# Shaping a nanobody against toxin ParE1/3/4

This site on toxin ParE1/3/4 posed a problem of mixed chemistry. Its helices offered greasy leucine, valine and tyrosine side chains among polar and charged ones, while a neighbouring strand placed a lysine beside a tryptophan. A binder had to cover the nonpolar surface without stranding the polar groups.

Target sequence: MVQIKWAKRALHDLHEIYEFIATDSPRYAQIQVERIQESVLNLAKFPSLGRQVPEFPHLPYREVLVGNYRVLYRVEEKAGRILVMSVVHGRRLLKEPPNYG

Starting nanobody: EVQLVESGGGLVQAGGFLRLSCELRGSTLDFVTVAWFRQAPGKEREFVAGMIFYSTYSEFVKGRFTISRDNAKSTVYLQMSSLKPEDTAIYFCARSSEFIPFRDPEDYEYWGRGTQVTVSS

This is the structural model for those sequences.
Amino acid sequence: MVQIKWAKRALHDLHEIYEFIATDSPRYAQIQVERIQESVLNLAKFPSLGRQVPEFPHLPYREVLVGNYRVLYRVEEKAGRILVMSVVHGRRLLKEPPNYG
Amino acid sequence: EVQLVESGGGLVQAGGFLRLSCELRGSTLDFVTVAWFRQAPGKEREFVAGMIFYSTYSEFVKGRFTISRDNAKSTVYLQMSSLKPEDTAIYFCARSSEFIPFRDPEDYEYWGRGTQVTVSS
């Protein structure tokens, strides 16, 4: 089972998503964040589950869709881990590749 | 060095209230997972409540306990109400640098020494 690492950018994205939804419903906000976390935990078993990121098809980035969100990650085979790089709304077109610090 | 210091434990009657504090020294609260665990005599440590930017609770304490934080003091609190004798345990705070599902003690890197909570009938 591969290790999961969340980049600080990805945690910041989750926090912004939570706060946006929690204005109306803190319970629903928590449910959505937990769905995203569960989807990422499933990647520890199936690292290739996500598709290639369409905006950057030559880069080793993958994504899974969770509700209205794109969870962008890469498989770091030498480190034996998945790095979750960002979480963005599904309609957002990425202009630059995610940067993990 | 990261150090966690619990306080606020003690003896209280059933139905009573306590507020536990966990001060994180050598760390901020930014994007770290902090959780409270408890251990009753002869039992395994069990998850009580956890927080990163939202809170989650075990079913045993949901609705009775509230986790909160003060970023300026780098302190996490556990407000306990409607206490029952079965809440009697040593309460530990724990911290991880990773976003984890809260519940597994093995995911936590730093632990406090614990504070005793005793709830009498």

Residues are numbered sequentially along each chain, not by an antibody scheme. All structures and outcomes here came from computation, and none from experiment. Each round edited the best design so far and was compared with it.

## The CDR3 flank and the CDR2 aromatics

Round 1 made S97D in CDR3, where the serine had no steady contact with the target. With S97D applied, binding was presumably much enhanced, and the edit was kept. D97 made no steady contact either, but binder Y54 gained a hydrogen bond to target E34. The effect may have been indirect, through the set of the loops.

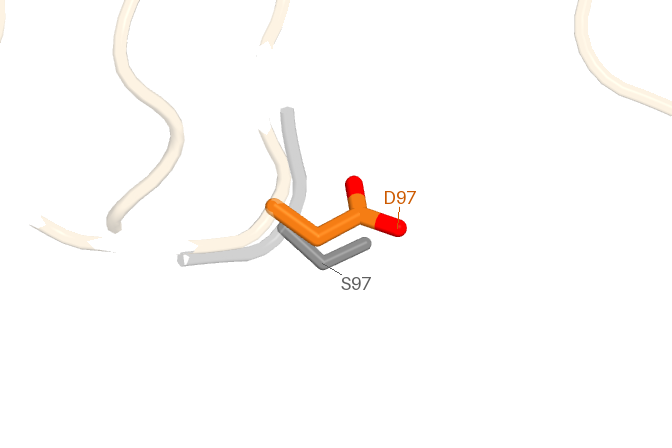
S97D, with no target residue near enough to draw; close-ups show the old side chain in gray, the new in orange and target residues in blue. These views use one predicted model apiece and draw its polar contacts as dashes; only those that persist from model to model count as bonds in the text.

Round 2 tried F53L in CDR2, whose phenylalanine lay against target L14, H15, Y18 and V33. The variant was probably a far worse binder and was dropped. It could not be placed reliably on the target. Leucine is also greasy, but may have been too small to span this patch.

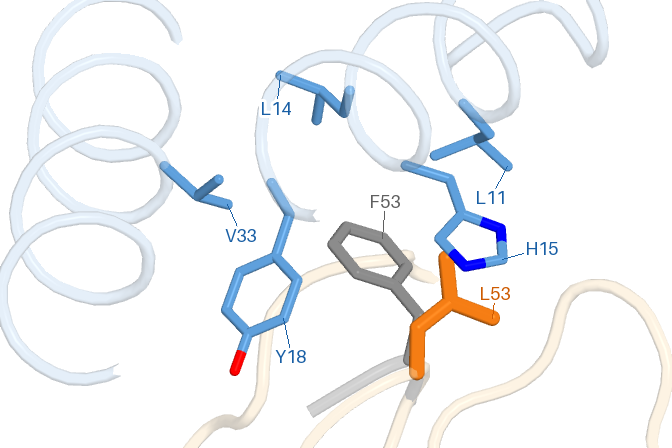
F53L laid onto the earlier pose, near target L14, H15, Y18 and V33.

Round 3 replaced the same ring through F53I. The prediction was a large impairment, so F53 stayed. I53 reached only target L14 and Y18. Binder Y54 also lost its hydrogen bond to target E34, while binder F99 and P101 lost packing on target V33 and Q37, respectively. The smaller side chain seemed to unsettle both loops.

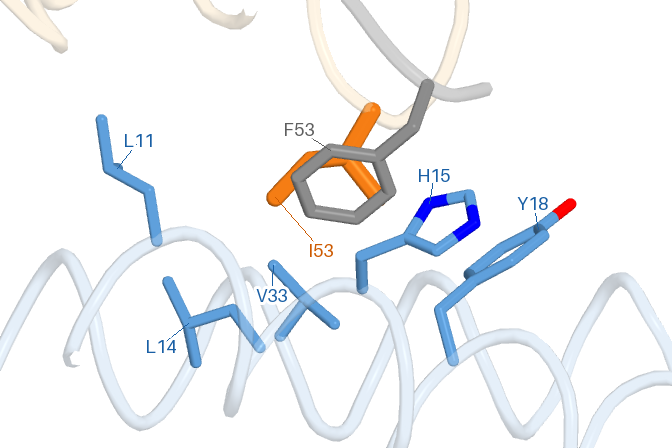
F53I beside target L14, H15, Y18 and V33.

Round 4 put a different ring on that patch with F53H. In this variant, predicted recognition of the target was far poorer, and the edit was discarded. No dependable pose emerged. Histidine is flat, but probably too small and polar to substitute for phenylalanine here.

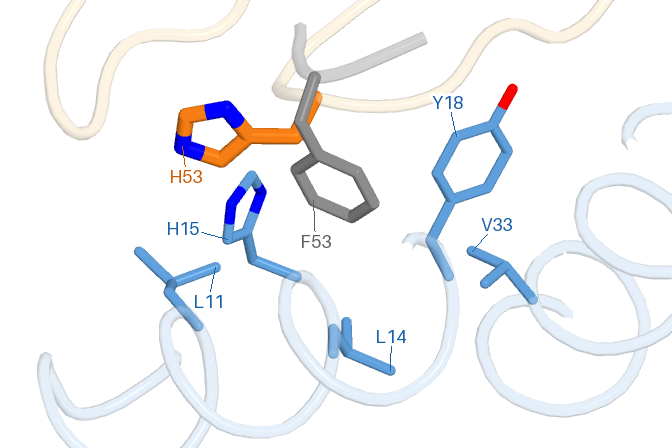
F53H with target L14, H15, Y18 and V33.

Round 5 combined F53I + S55A, changing the same phenylalanine and a CDR2 serine that grazed target Q30. With both applied, binding was presumably much reduced, and neither was kept. The pose was uncertain. F53I had already fared badly alone, and S55A evidently did not rescue it.

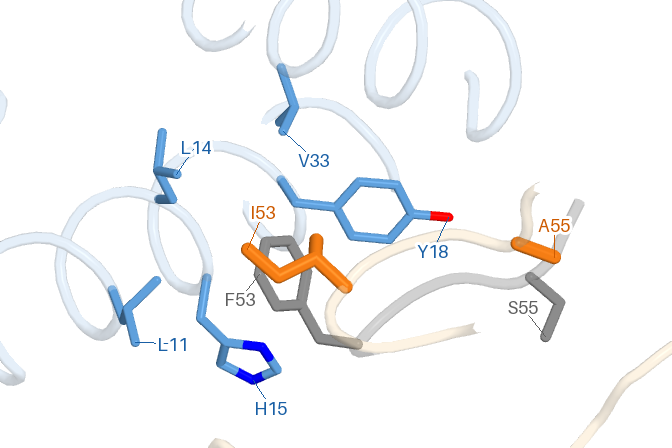
F53I + S55A near target L14, H15, Y18 and V33.

Round 6 made Y54R in CDR2. The tyrosine had packed against target Y18, Q30, V33 and E34, and hydrogen-bonded to E34. The result was probably a much weaker binder, so Y54 remained. The model found no convincing placement. Arginine can pair with glutamate, but its flexible chain likely could not replace the ring's packing.

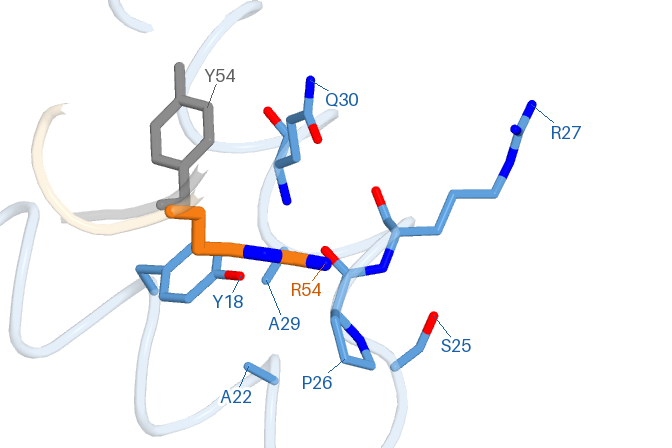
Y54R laid onto the earlier pose, near target Y18, R27 and Q30.

## The strand edge and the leucine patch

Round 7 tested E98Y in CDR3, where the glutamate formed a salt bridge with target K5. Impairment was the probable effect, and the edit was set aside. Y98 only brushed target I4. The bulky ring apparently gave up one interaction without finding a useful substitute along the strand.

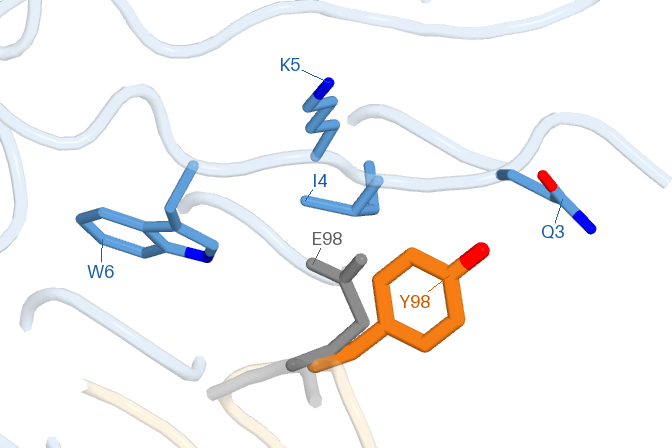
E98Y beside target I4, K5 and W6.

Round 8 paired F99L + P101L in CDR3. F99 had packed on target W6, L11, L14, V33 and Q37, with a backbone hydrogen bond to Q37, and P101 had rested on target Q37 and L41. Modelled recognition was far poorer, and both edits were dropped. No reliable pose was found. Losing the ring's reach or the proline's stiffness could each have been responsible.

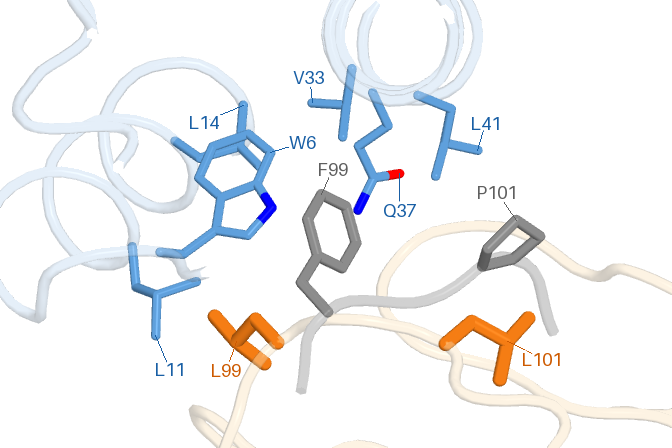
F99L + P101L among target W6, L11, L14, V33, Q37 and L41.

Round 9 made F31G in CDR1, removing a side chain that covered target L11 and H12. With F31G applied, binding was presumably greatly reduced, and the edit was rejected. The complex had no trustworthy pose. Glycine probably left the target's leucine uncovered and may have loosened the loop.

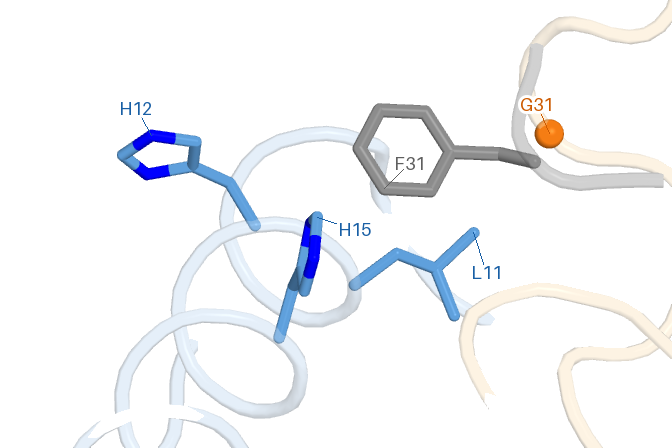
F31G laid onto the earlier pose, by target L11, H12 and H15.

Round 10 returned to the glutamate paired with target K5, through E98Q. This was probably a better binder, and it became the best design so far. Q98 packed against target K5 and hydrogen-bonded to the backbone of target W6. An amide can donate a hydrogen bond as well as accept one, which may have suited the strand better than a charge did.

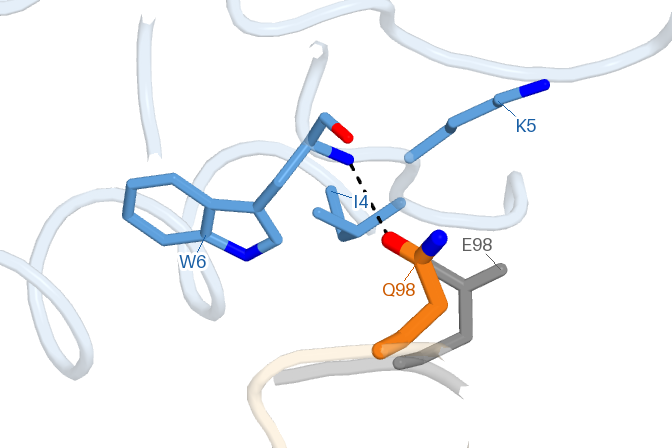
E98Q against target I4, K5 and W6.

## The loops and their surroundings

Round 11 introduced F31L + S55T + S58A + R103D. F31 had covered target L11 and H12, S55 had grazed target Q30, and S58 (CDR2) and R103 (CDR3) had no steady contact. The set was a probable improvement and was carried forward. L31 packed on target L11, H12 and H15, T55 still only grazed Q30, and A58 and D103 stayed clear. Binder Y54 picked up packing on target V33, and binder Q98 on target W6. Leucine appeared sufficient at position 31, though no single edit could be credited.

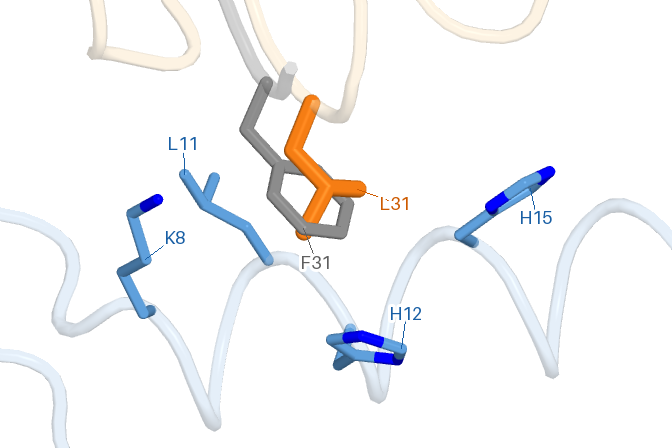
F31L beside target K8, L11, H12 and H15.

Round 12 applied F53V + Y54K + D97W + P101L. The two rings had covered the target helices from L14, H15 and Y18 across to Q30, V33 and E34. D97 had brushed target L11, and P101 had touched target Q37 and L41. Predicted recognition was much poorer, and the set was discarded. The variant had no credible pose. Removing both rings was a plausible cause, though the edits were not separated.

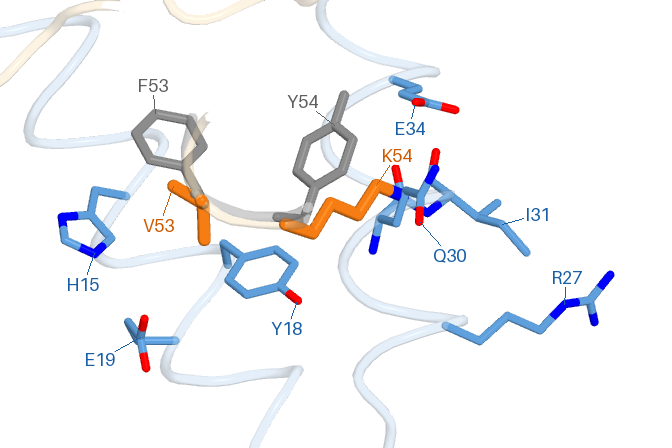
Y54K + F53V laid onto the earlier pose, near target H15, Y18, Q30 and E34.

Round 13 made L31G + Q98E + F99L + I100V. L31 had covered target L11, H12 and H15, and Q98 had engaged target K5 and W6. F99 had packed on target W6, L14, V33 and Q37, and the backbones of F99 and I100 had hydrogen-bonded to the target. Binding was presumably much reduced, and none of these was kept. The placement was unreliable. Glycine at 31 and glutamate at 98 had each been disfavoured before, so several losses may have added up.

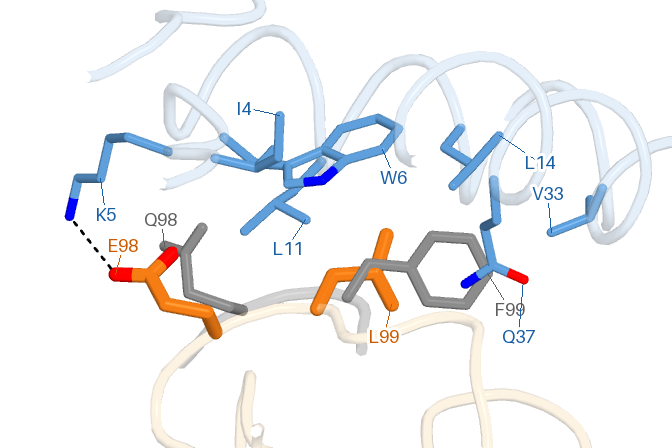
F99L + Q98E near target K5, W6, L14, V33 and Q37.

Round 14 tried T33I + D107E, at CDR1 and CDR3 positions with no steady target contact. The pair probably made a better binder and was adopted. Neither new residue made steady contact, and binder P101 lost its packing on target Q37. The contacts did not explain the gain.

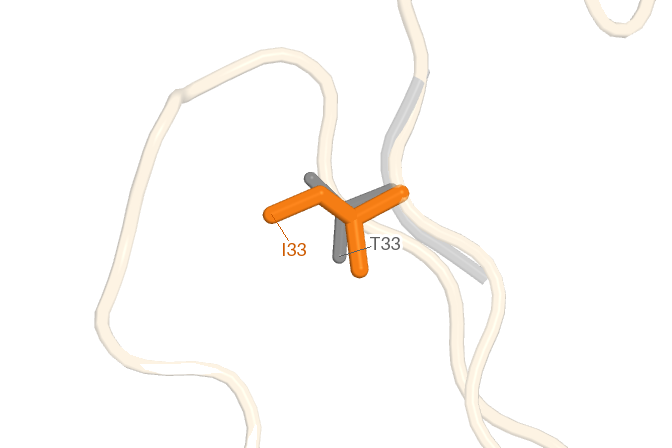
T33I, with no target residue close enough to draw.

## The aromatics on the helical face

Round 15 made Y54H, where the tyrosine packed on target Y18, Q30 and E34 and hydrogen-bonded to E34. A large impairment was predicted, so Y54 stayed. H54 still touched target Y18 and Q30 but lost E34 altogether. The shorter side chain likely could not reach as far as the tyrosine hydroxyl.

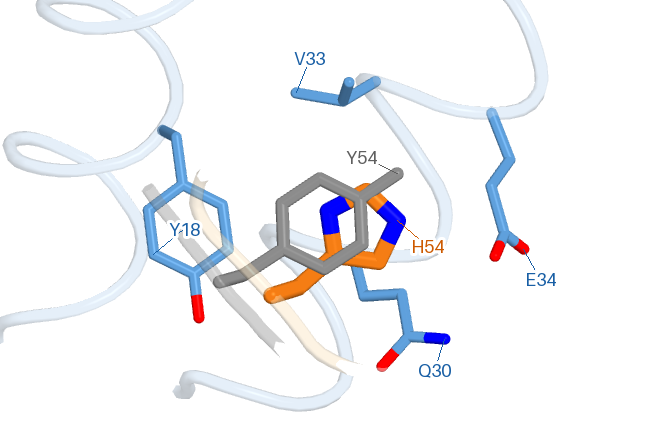
Y54H with target Y18, Q30, V33 and E34.

Round 16 combined L31G + A58S + D97S + F99L. L31 had covered target L11, H12 and H15, A58 had no steady contact, and D97 had brushed target L11. F99 had packed on target W6, L14, V33 and Q37, with backbone hydrogen bonds to W6 and Q37. Computed recognition was far poorer, and the set was dropped. G31 and S97 only skimmed target L11, and S58 stayed clear. L99 touched target W6, L11 and Q37, but lost L14, V33 and the hydrogen bonds. Binder Y54 let go of target E34, and binder Q98 stopped packing on target W6. Thinner nonpolar cover and the reversal of S97D may both have contributed.

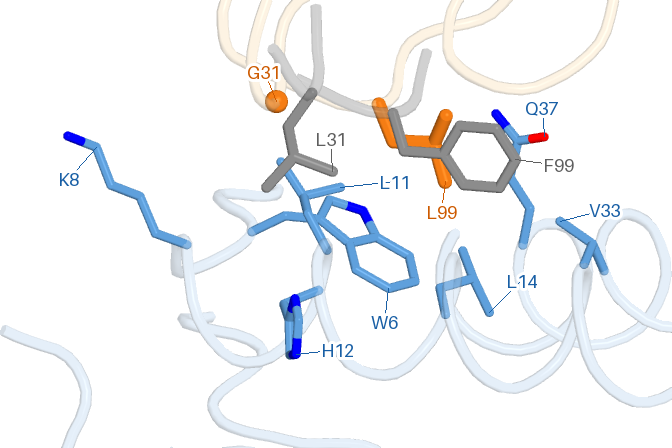
F99L + L31G among target W6, L11, H12, L14, V33 and Q37.

Round 17 tested Y54L on the tyrosine that met target Y18, Q30 and E34. With Y54L applied, binding was presumably sharply reduced, and the edit was not kept. No reliable pose resulted. Leucine offered neither a flat ring nor a hydroxyl for target E34, and probably both mattered.

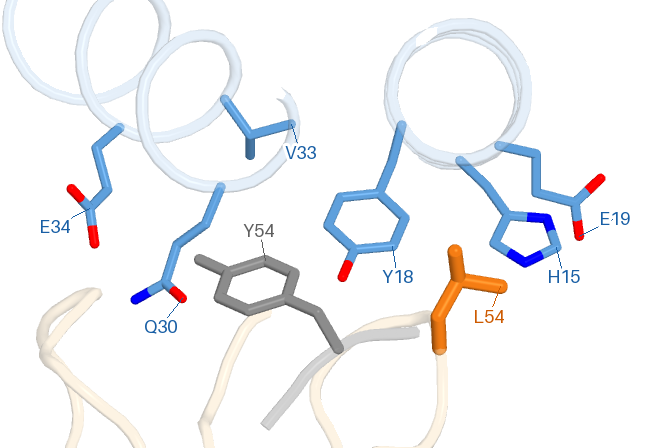
Y54L near target Y18, Q30, V33 and E34.

## What the target wants

The best design overall came from round 14 and carried F31L + T33I + S55T + S58A + S97D + E98Q + R103D + D107E. It was predicted to bind far better than the starting nanobody, with a confidently modelled interface.

Final nanobody: EVQLVESGGGLVQAGGFLRLSCELRGSTLDLVIVAWFRQAPGKEREFVAGMIFYTTYAEFVKGRFTISRDNAKSTVYLQMSSLKPEDTAIYFCARSDQFIPFDDPEEYEYWGRGTQVTVSS

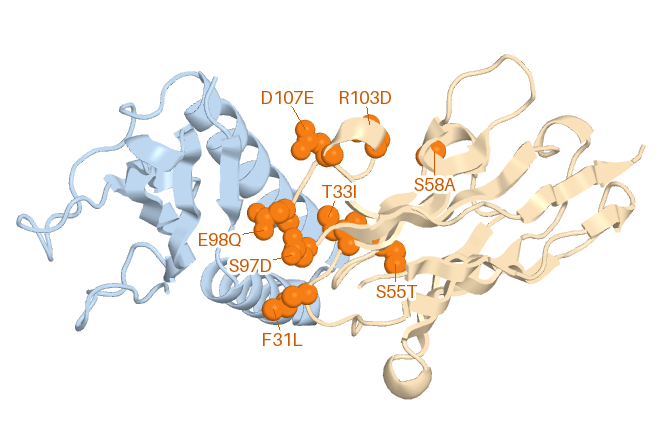
The final complex, with the target in pale blue, the binder in pale orange and side chains changed from the start as orange spheres.

The predictions favoured two aromatic side chains in CDR2: phenylalanine at binder position 53, over target L14, H15 and Y18, and tyrosine at 54, over target Y18 and Q30 and hydrogen-bonded to E34. Binder position 31 needed a nonpolar side chain on target L11 and H12, and leucine served. At 98, glutamine bonded to the backbone of target W6 was preferred to glutamate or tyrosine. Aspartate was favoured over serine at 97, despite making little contact.

Binder F99 filled the patch around target W6, L14, V33 and Q37, the I100 backbone bonded to target Q37, and P101 covered target L41. These three looked worth keeping, although they were only ever changed alongside other edits. The predictions argued most clearly against aliphatic, histidine or basic replacements for the CDR2 rings, and against glycine at binder position 31.